Client: The target is a phage protein from Clostridium, with this sequence: MKQAVIALLTITINRYSEIDAHILSQKDVINDLTNILDYIEDFKEKSIEQSITSNALEIMRLKKYIKELEDENKRLKEGRIYV

The starting minibinder is: SDEEEDEEEEELEELEELLSVLKKMKFDSENGLASEEQMRALAAEIRDPELRELAIAMYKILKRAAKAAADDDQ

The predicted pose of the binder on its target:
Amino acid sequence: MKQAVIALLTITINRYSEIDAHILSQKDVINDLTNILDYIEDFKEKSIEQSITSNALEIMRLKKYIKELEDENKRLKEGRIYV
Amino acid sequence: SDEEEDEEEEELEELEELLSVLKKMKFDSENGLASEEQMRALAAEIRDPELRELAIAMYKILKRAAKAAADDDQ
Repeated sequence: MKQAVIALLTITINRYSEIDAHILSQKDVINDLTNILDYIEDFKEKSIEQSITSNALEIMRLKKYIKELEDENKRLKEGRIYV
Repeated sequence: SDEEEDEEEEELEELEELLSVLKKMKFDSENGLASEEQMRALAAEIRDPELRELAIAMYKILKRAAKAAADDDQ
């Protein structure tokens, strides 16, 4: 994904580097930059969604481990002898 | 697996740095408020040298375009 951003920036920079200063449109450059920013934002949102899923899986693993510890603790308590 | 997660986190952080810098460069271009020295200092926040050079190159294009627009307004 970083390589895609590098490619977009490189292509945009190369295109405008060929344009003479007399003709260079500020609005066109800003629009192209805005499109690149939108692309990065969309990629960031997808990465956040993956992180949320990973956290949910970790919570599930921790709940499983807590249950295992609770079951073991119960077995240890039941193994004690009342006097 | 841990190395893969660290690489993805680092890539995301590098893209966040780039995003922040490019947004400020866009704002400066639209408003004409920041100096070249300020933008170079902002680009230095980008840890990846390849992304940093691209941000600097993009800023030079934005500055050229802003100068051309100012000349037309005379």

Consultant: Every structure and outcome here is a computational prediction, with no laboratory measurement behind it.

Client: Does K26H compromise recognition of the target?

Consultant: No, predicted recognition is about the same. Binder Lys26, in helix 1, lies against target Ile30 and Leu33 and hydrogen-bonds to Thr34. Histidine keeps that bond and the Leu33 contact while trading Ile30 for Leu37, so it seems to fill a similar role. The starting design remains the reference, the best so far, on which the next mutant is built.

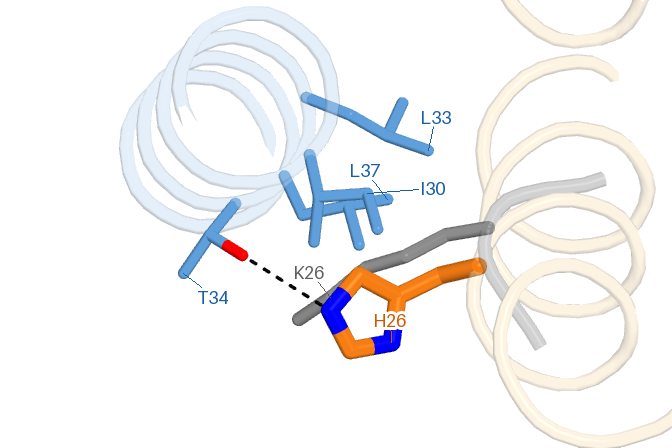
K26H beside target Ile30, Leu33, Thr34 and Leu37, with the old side chain gray, the new one orange and target residues blue. The close-ups each come from a single predicted structure, whose polar contacts are dashed; a bond that most other predictions lack is treated as absent in the text.

Client: Which direction does binding move with E16T+L19A+K26A+A57G?

Consultant: Predicted binding stays flat, so the reference stands. The smaller side chains give up the salt bridge to target Lys44, the hydrogen bond to Thr34 and some packing, including against Ile13 and Leu37. Those contacts appear dispensable in this combination.

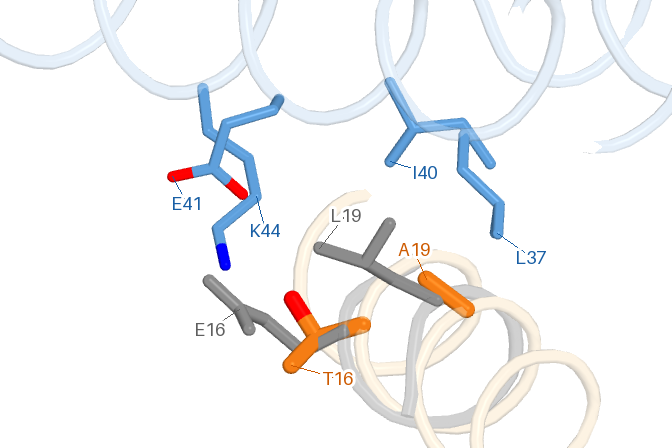
L19A and E16T with target Leu37, Ile40, Glu41 and Lys44.

Client: Does E16R+K26L+E50I+R64I raise, lower or preserve binding?

Consultant: It lowers predicted binding sharply, leaving no reliable bound arrangement. Binder Arg16 puts a positive charge where glutamate pairs with target Lys44, and binder Ile64 cannot reproduce arginine's hydrogen bond to the target's Ile19 backbone. Either could hurt, as could the nonpolar replacements at 26 and 50.

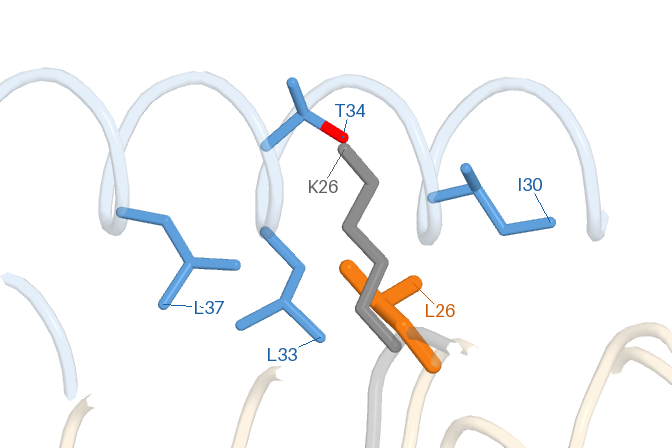
K26L with target Ile30, Leu33, Thr34 and Leu37.

Client: Can you tell me whether I61V damages the interface?

Consultant: No, it is predicted to benefit binding, and this mutant becomes the reference. In helix 3, valine meets the same target residues as isoleucine: Ile13, Tyr16 and Val29. Binder Leu22 now reaches target Leu9, and binder Met58 reaches target Ile13. Perhaps the shorter side chain lets the hydrophobic surfaces settle closer.

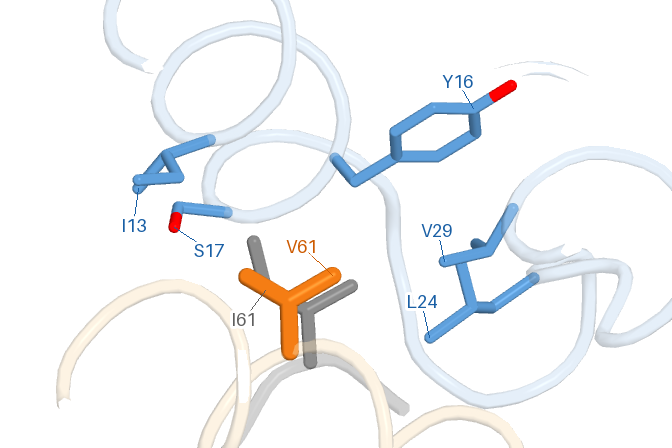
I61V among target Ile13, Tyr16, Ser17, Leu24 and Val29.

Client: How would you characterise the impact of E11I+L12M+L18V+A68S on the bound state?

Consultant: The modelled bound state is destabilised. In helix 1, Ile11 loses glutamate's hydrogen bond to the target's Lys2 backbone, Val18 falls short of target Leu9, and Met12 keeps target Phe43 while exchanging Ser47 for Lys44. Binder Ser68 gains a bond to the target's Ala21 backbone. The losses may outweigh that gain, but no single edit can be blamed.

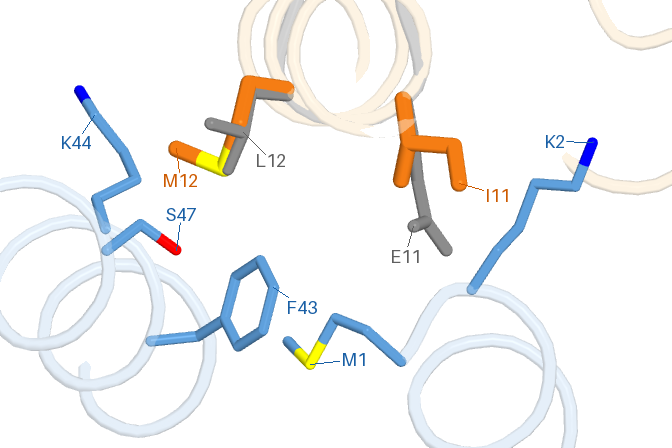
L12M and E11I with target Met1, Lys2, Phe43, Lys44 and Ser47.

Client: Does L19A alone compromise recognition?

Consultant: No, predicted recognition is essentially unaffected. Binder Leu19 spans target Leu37, Ile40 and Glu41, whereas alanine reaches only Ile40. The extra bulk in this part of helix 1 seems to add little, though the reference keeps its leucine.

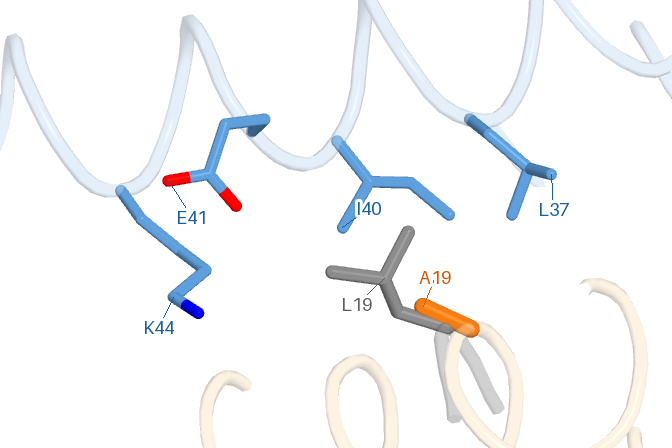
L19A opposite target Leu37, Ile40, Glu41 and Lys44.

Client: Which way does binding move with E14A+A57G+V61I+D73N?

Consultant: It stays about level in the prediction, and the reference is unchanged. Binder Ala14 loses the salt bridge to target Lys2, and binder Gly57 only grazes target Ile13. Binder Leu54 picks up target Thr10, while position 73 stays off the interface. Restoring Ile61 undoes an earlier gain, so the other edits may be compensating.

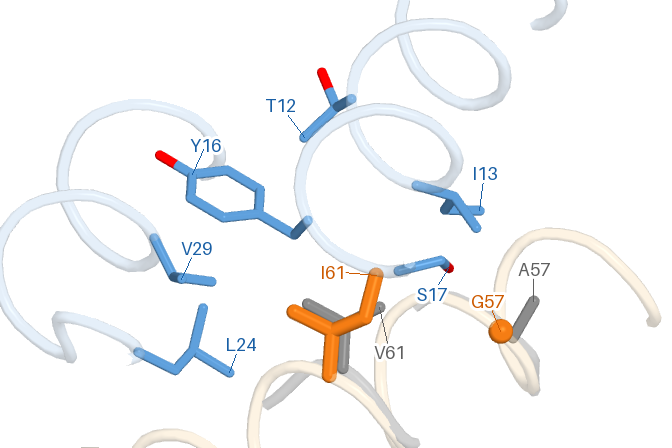
V61I and A57G with target Thr12, Ile13, Tyr16 and Val29.

Client: Does K26M raise, lower or preserve binding?

Consultant: It lowers predicted binding greatly, and the binder can no longer be placed with confidence. Methionine cannot supply lysine's hydrogen bond to target Thr34, but neither can alanine, which is tolerated in an earlier combination. A long nonpolar side chain here may instead encourage competing arrangements.

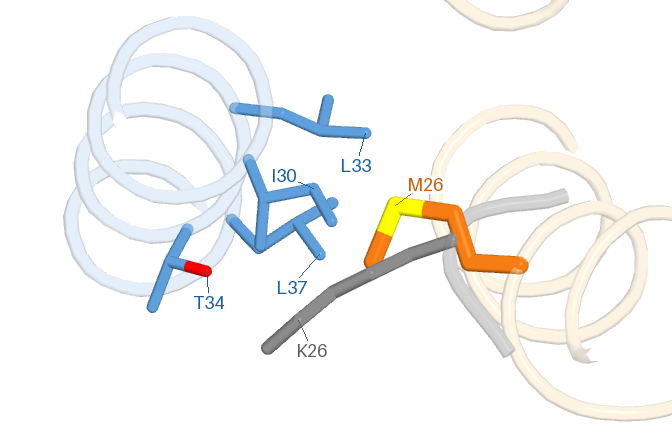
K26M laid onto the reference's pose, with target Ile30, Leu33, Thr34 and Leu37.

Client: Would L22Y+K26S+E50W+A57L damage the interface?

Consultant: Yes, binding is expected to suffer badly. Binder Leu22 sits among target Leu9, Leu33 and Leu37. Tyrosine loses Leu9 and hydrogen-bonds to target Thr34 and the Ile30 backbone, while binder Ser26 makes no lasting contact. Binder Trp50 and Leu57 retain target Ile6 and Ile13, respectively. Contacts change elsewhere along helix 1, suggesting a disturbed fit, though the edits cannot be separated.

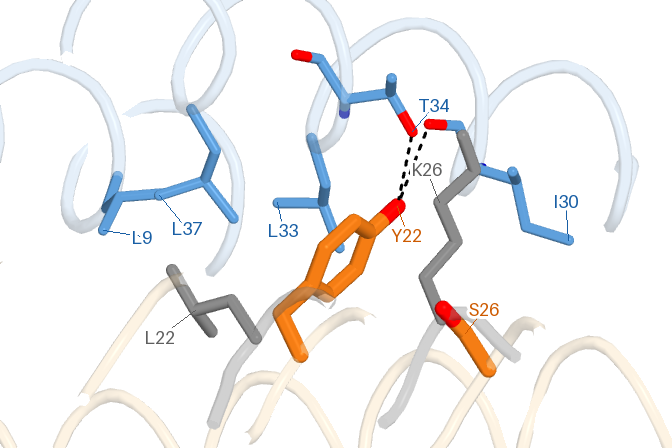
L22Y and K26S with target Leu9, Ile30, Leu33, Thr34 and Leu37.

Client: What does A66S do to the bound state?

Consultant: It destabilises the modelled complex. Alanine and serine at this helix 3 position both merely brush target Gln26, so the local contacts do not explain it. Elsewhere, binder Ser29 loses a hydrogen bond to that glutamine, and binder Leu22 parts from target Leu9.

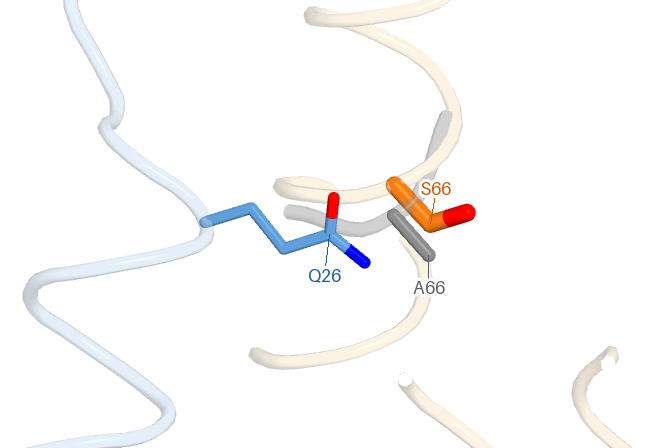
A66S near target Gln26.

Client: Does E11A+L18V+E50F+A65S compromise recognition?

Consultant: Yes, predicted recognition is compromised. Binder Ala11 lets go of target Lys2, and binder Val18 loses target Leu9. In helix 3, Phe50 still meets target Ile6, and Ser65 still meets target Leu24, Gln26 and Val29. Both mutants that replace Glu11 and shorten Leu18 fare worse, which casts suspicion on those positions without isolating either.

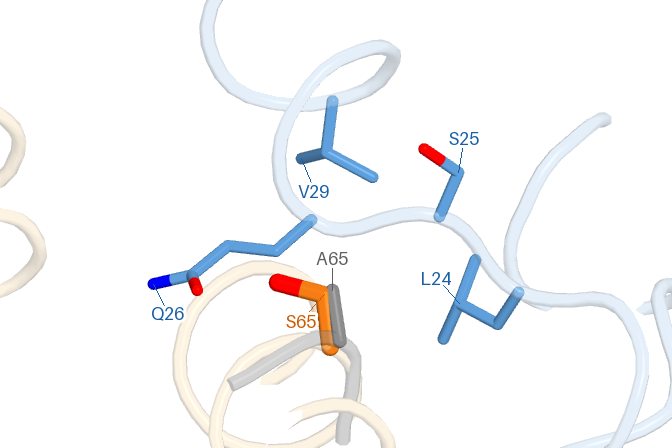
A65S with target Leu24, Ser25, Gln26 and Val29.

Client: Which direction does binding take with E16T+S35N+A41E+A57G?

Consultant: Upward in the prediction, so these edits join Val61 in a new reference. Binder Thr16 replaces the salt bridge to target Lys44 with a hydrogen bond. Gly57 eases off target Ile13, while binder Leu54 and Met58 gain target Thr10 and Thr12, respectively, perhaps because helix 3 can sit closer. Asn35 in a binder loop and Glu41 in helix 2 make no persistent target contact. E16T and A57G also occur in neutral mutants, so the credit belongs to the combination.

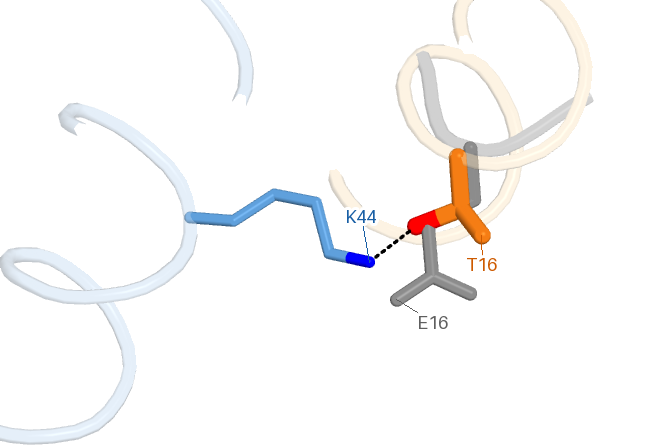
E16T beside target Lys44.

Client: On this reference, does A66S raise, lower or preserve binding?

Consultant: It lowers predicted binding again. Binder residue 66 still only skims target Gln26, and no other contacts change. The preference for alanine holds in both backgrounds but remains unexplained.

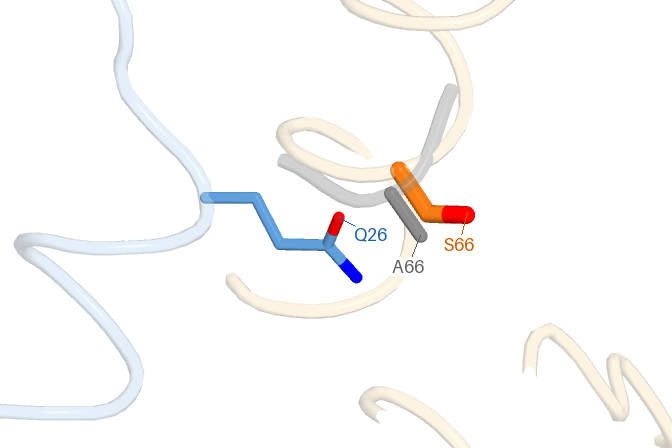
A66S alongside target Gln26.

Client: Can you say whether K26M damages this reference's interface?

Consultant: Yes, predicted binding suffers severely, and the binder shifts position. Met26 keeps target Ile30 but leaves Leu33 and Thr34 for Gln26 and Val29, and contacts around target Lys2 rearrange. That fits the idea that methionine here favors a different, poorer placement.

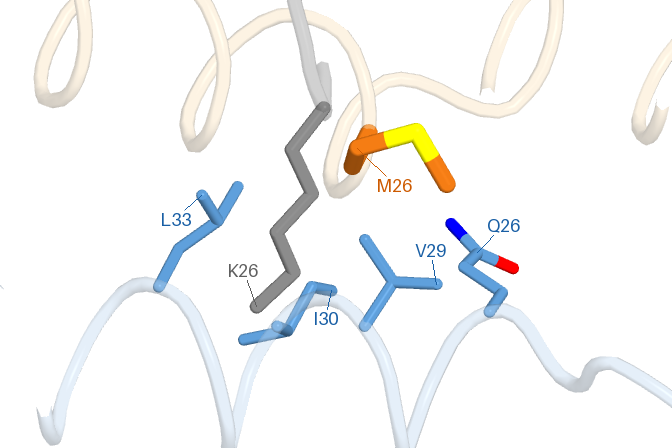
K26M with the old binder laid onto the new pose, beside target Gln26, Val29, Ile30 and Leu33.

Client: How does T16E+A34D+M58F+V61I affect the bound state?

Consultant: The modelled bound state is strongly destabilised. Binder Phe58 keeps methionine's contacts with target Thr12, Ile13 and Leu33 and adds Val29 and Ile36. Binder Glu16 regains its salt bridge to target Lys44, Ile61 keeps valine's partners, and Asp34 in the loop stays clear. More contacts need not mean a better fit: enlarging both 58 and 61 may crowd the interface, though neither is isolated here.

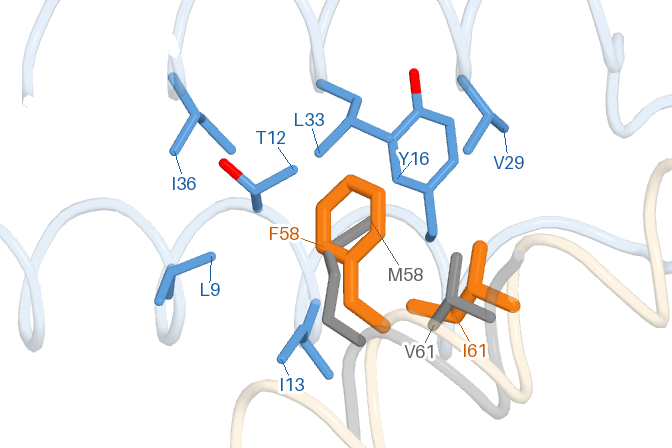
M58F and V61I with target Thr12, Ile13, Tyr16, Val29, Leu33 and Ile36.

Client: Does L22A compromise recognition?

Consultant: Yes, predicted recognition weakens. Alanine keeps target Leu37 but cannot reach Leu9 or Leu33, and binder Leu18 and Lys26 also lose those two partners, respectively. Leucine probably fills a hydrophobic space between the target's helices and steadies its helix 1 neighbours.

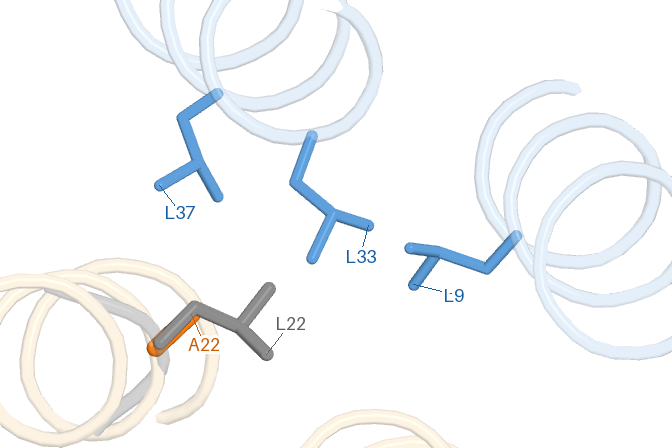
L22A with target Leu9, Leu33 and Leu37.

Client: Where does binding go with V61T?

Consultant: Steeply downward, by prediction. Binder Thr61 retains target Tyr16 and Val29 but loses Ile13. Threonine is close to valine in shape, with a hydroxyl replacing a methyl, so the likely cost is burying a polar group in a hydrophobic patch.

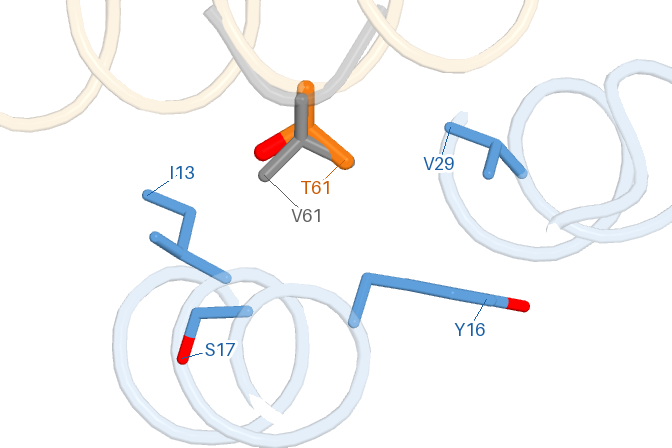
V61T with target Ile13, Tyr16, Ser17 and Val29.

Client: Does K23I+L51Q+L54M+A65Y raise, lower or preserve binding?

Consultant: It lowers predicted binding drastically, and no dependable complex emerges. The edits remove binder Lys23's salt bridge to target Glu41 and replace two leucines that cover target Ile6. They also put tyrosine where alanine nestles against target Leu24, Gln26 and Val29. Crowding there, or polarity at 51, is plausible but unproven.

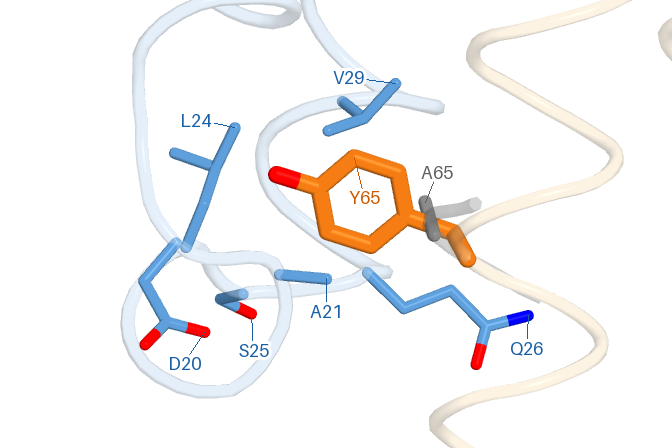
A65Y with target Asp20, Ala21, Leu24, Ser25, Gln26 and Val29.

Client: Which design is best overall?

Consultant: The one carrying E16T+S35N+A41E+A57G+I61V. Its predicted binding is far better than the starting design's, with moderate confidence in the modelled interface. Its sequence is: SDEEEDEEEEELEELTELLSVLKKMKFDSENGLANEEQMRELAAEIRDPELRELAIGMYKVLKRAAKAAADDDQ

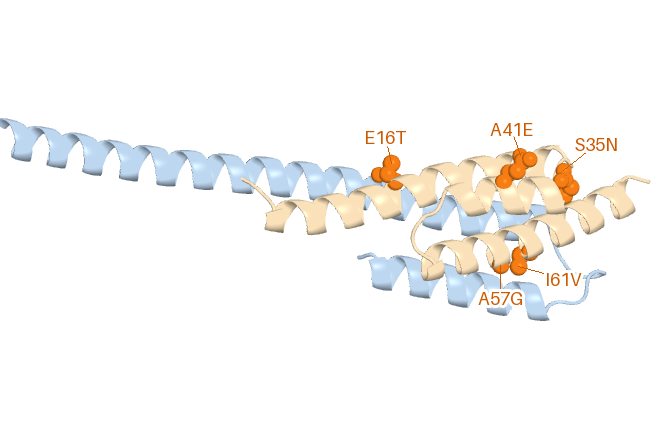
The whole final complex, with the target pale blue, the binder pale orange and side chains that differ from the start as orange spheres.

Client: What does this target want from a binder?

Consultant: The predictions favor a closely fitted hydrophobic face, built from binder helices 1 and 3, over target Leu9, Ile13, Tyr16, Val29, Leu33 and Leu37. Single edits give the firmest guidance. Binder position 61 suits a compact nonpolar residue, with valine ahead of isoleucine and far ahead of threonine. Position 22 benefits from leucine's reach, 26 accepts lysine or histidine beside target Thr34, and 66 prefers alanine to serine.

Combined edits more tentatively support keeping binder Glu11 by target Lys2, along with binder Leu18, Leu51, Leu54, Met58, Arg64 and a small Ala65. Positions 16, 19 and 57 can accept smaller side chains. The predictions argue most clearly against methionine at 26 and a hydroxyl at 61, and less certainly against bulky aromatics at 22, 58 and 65.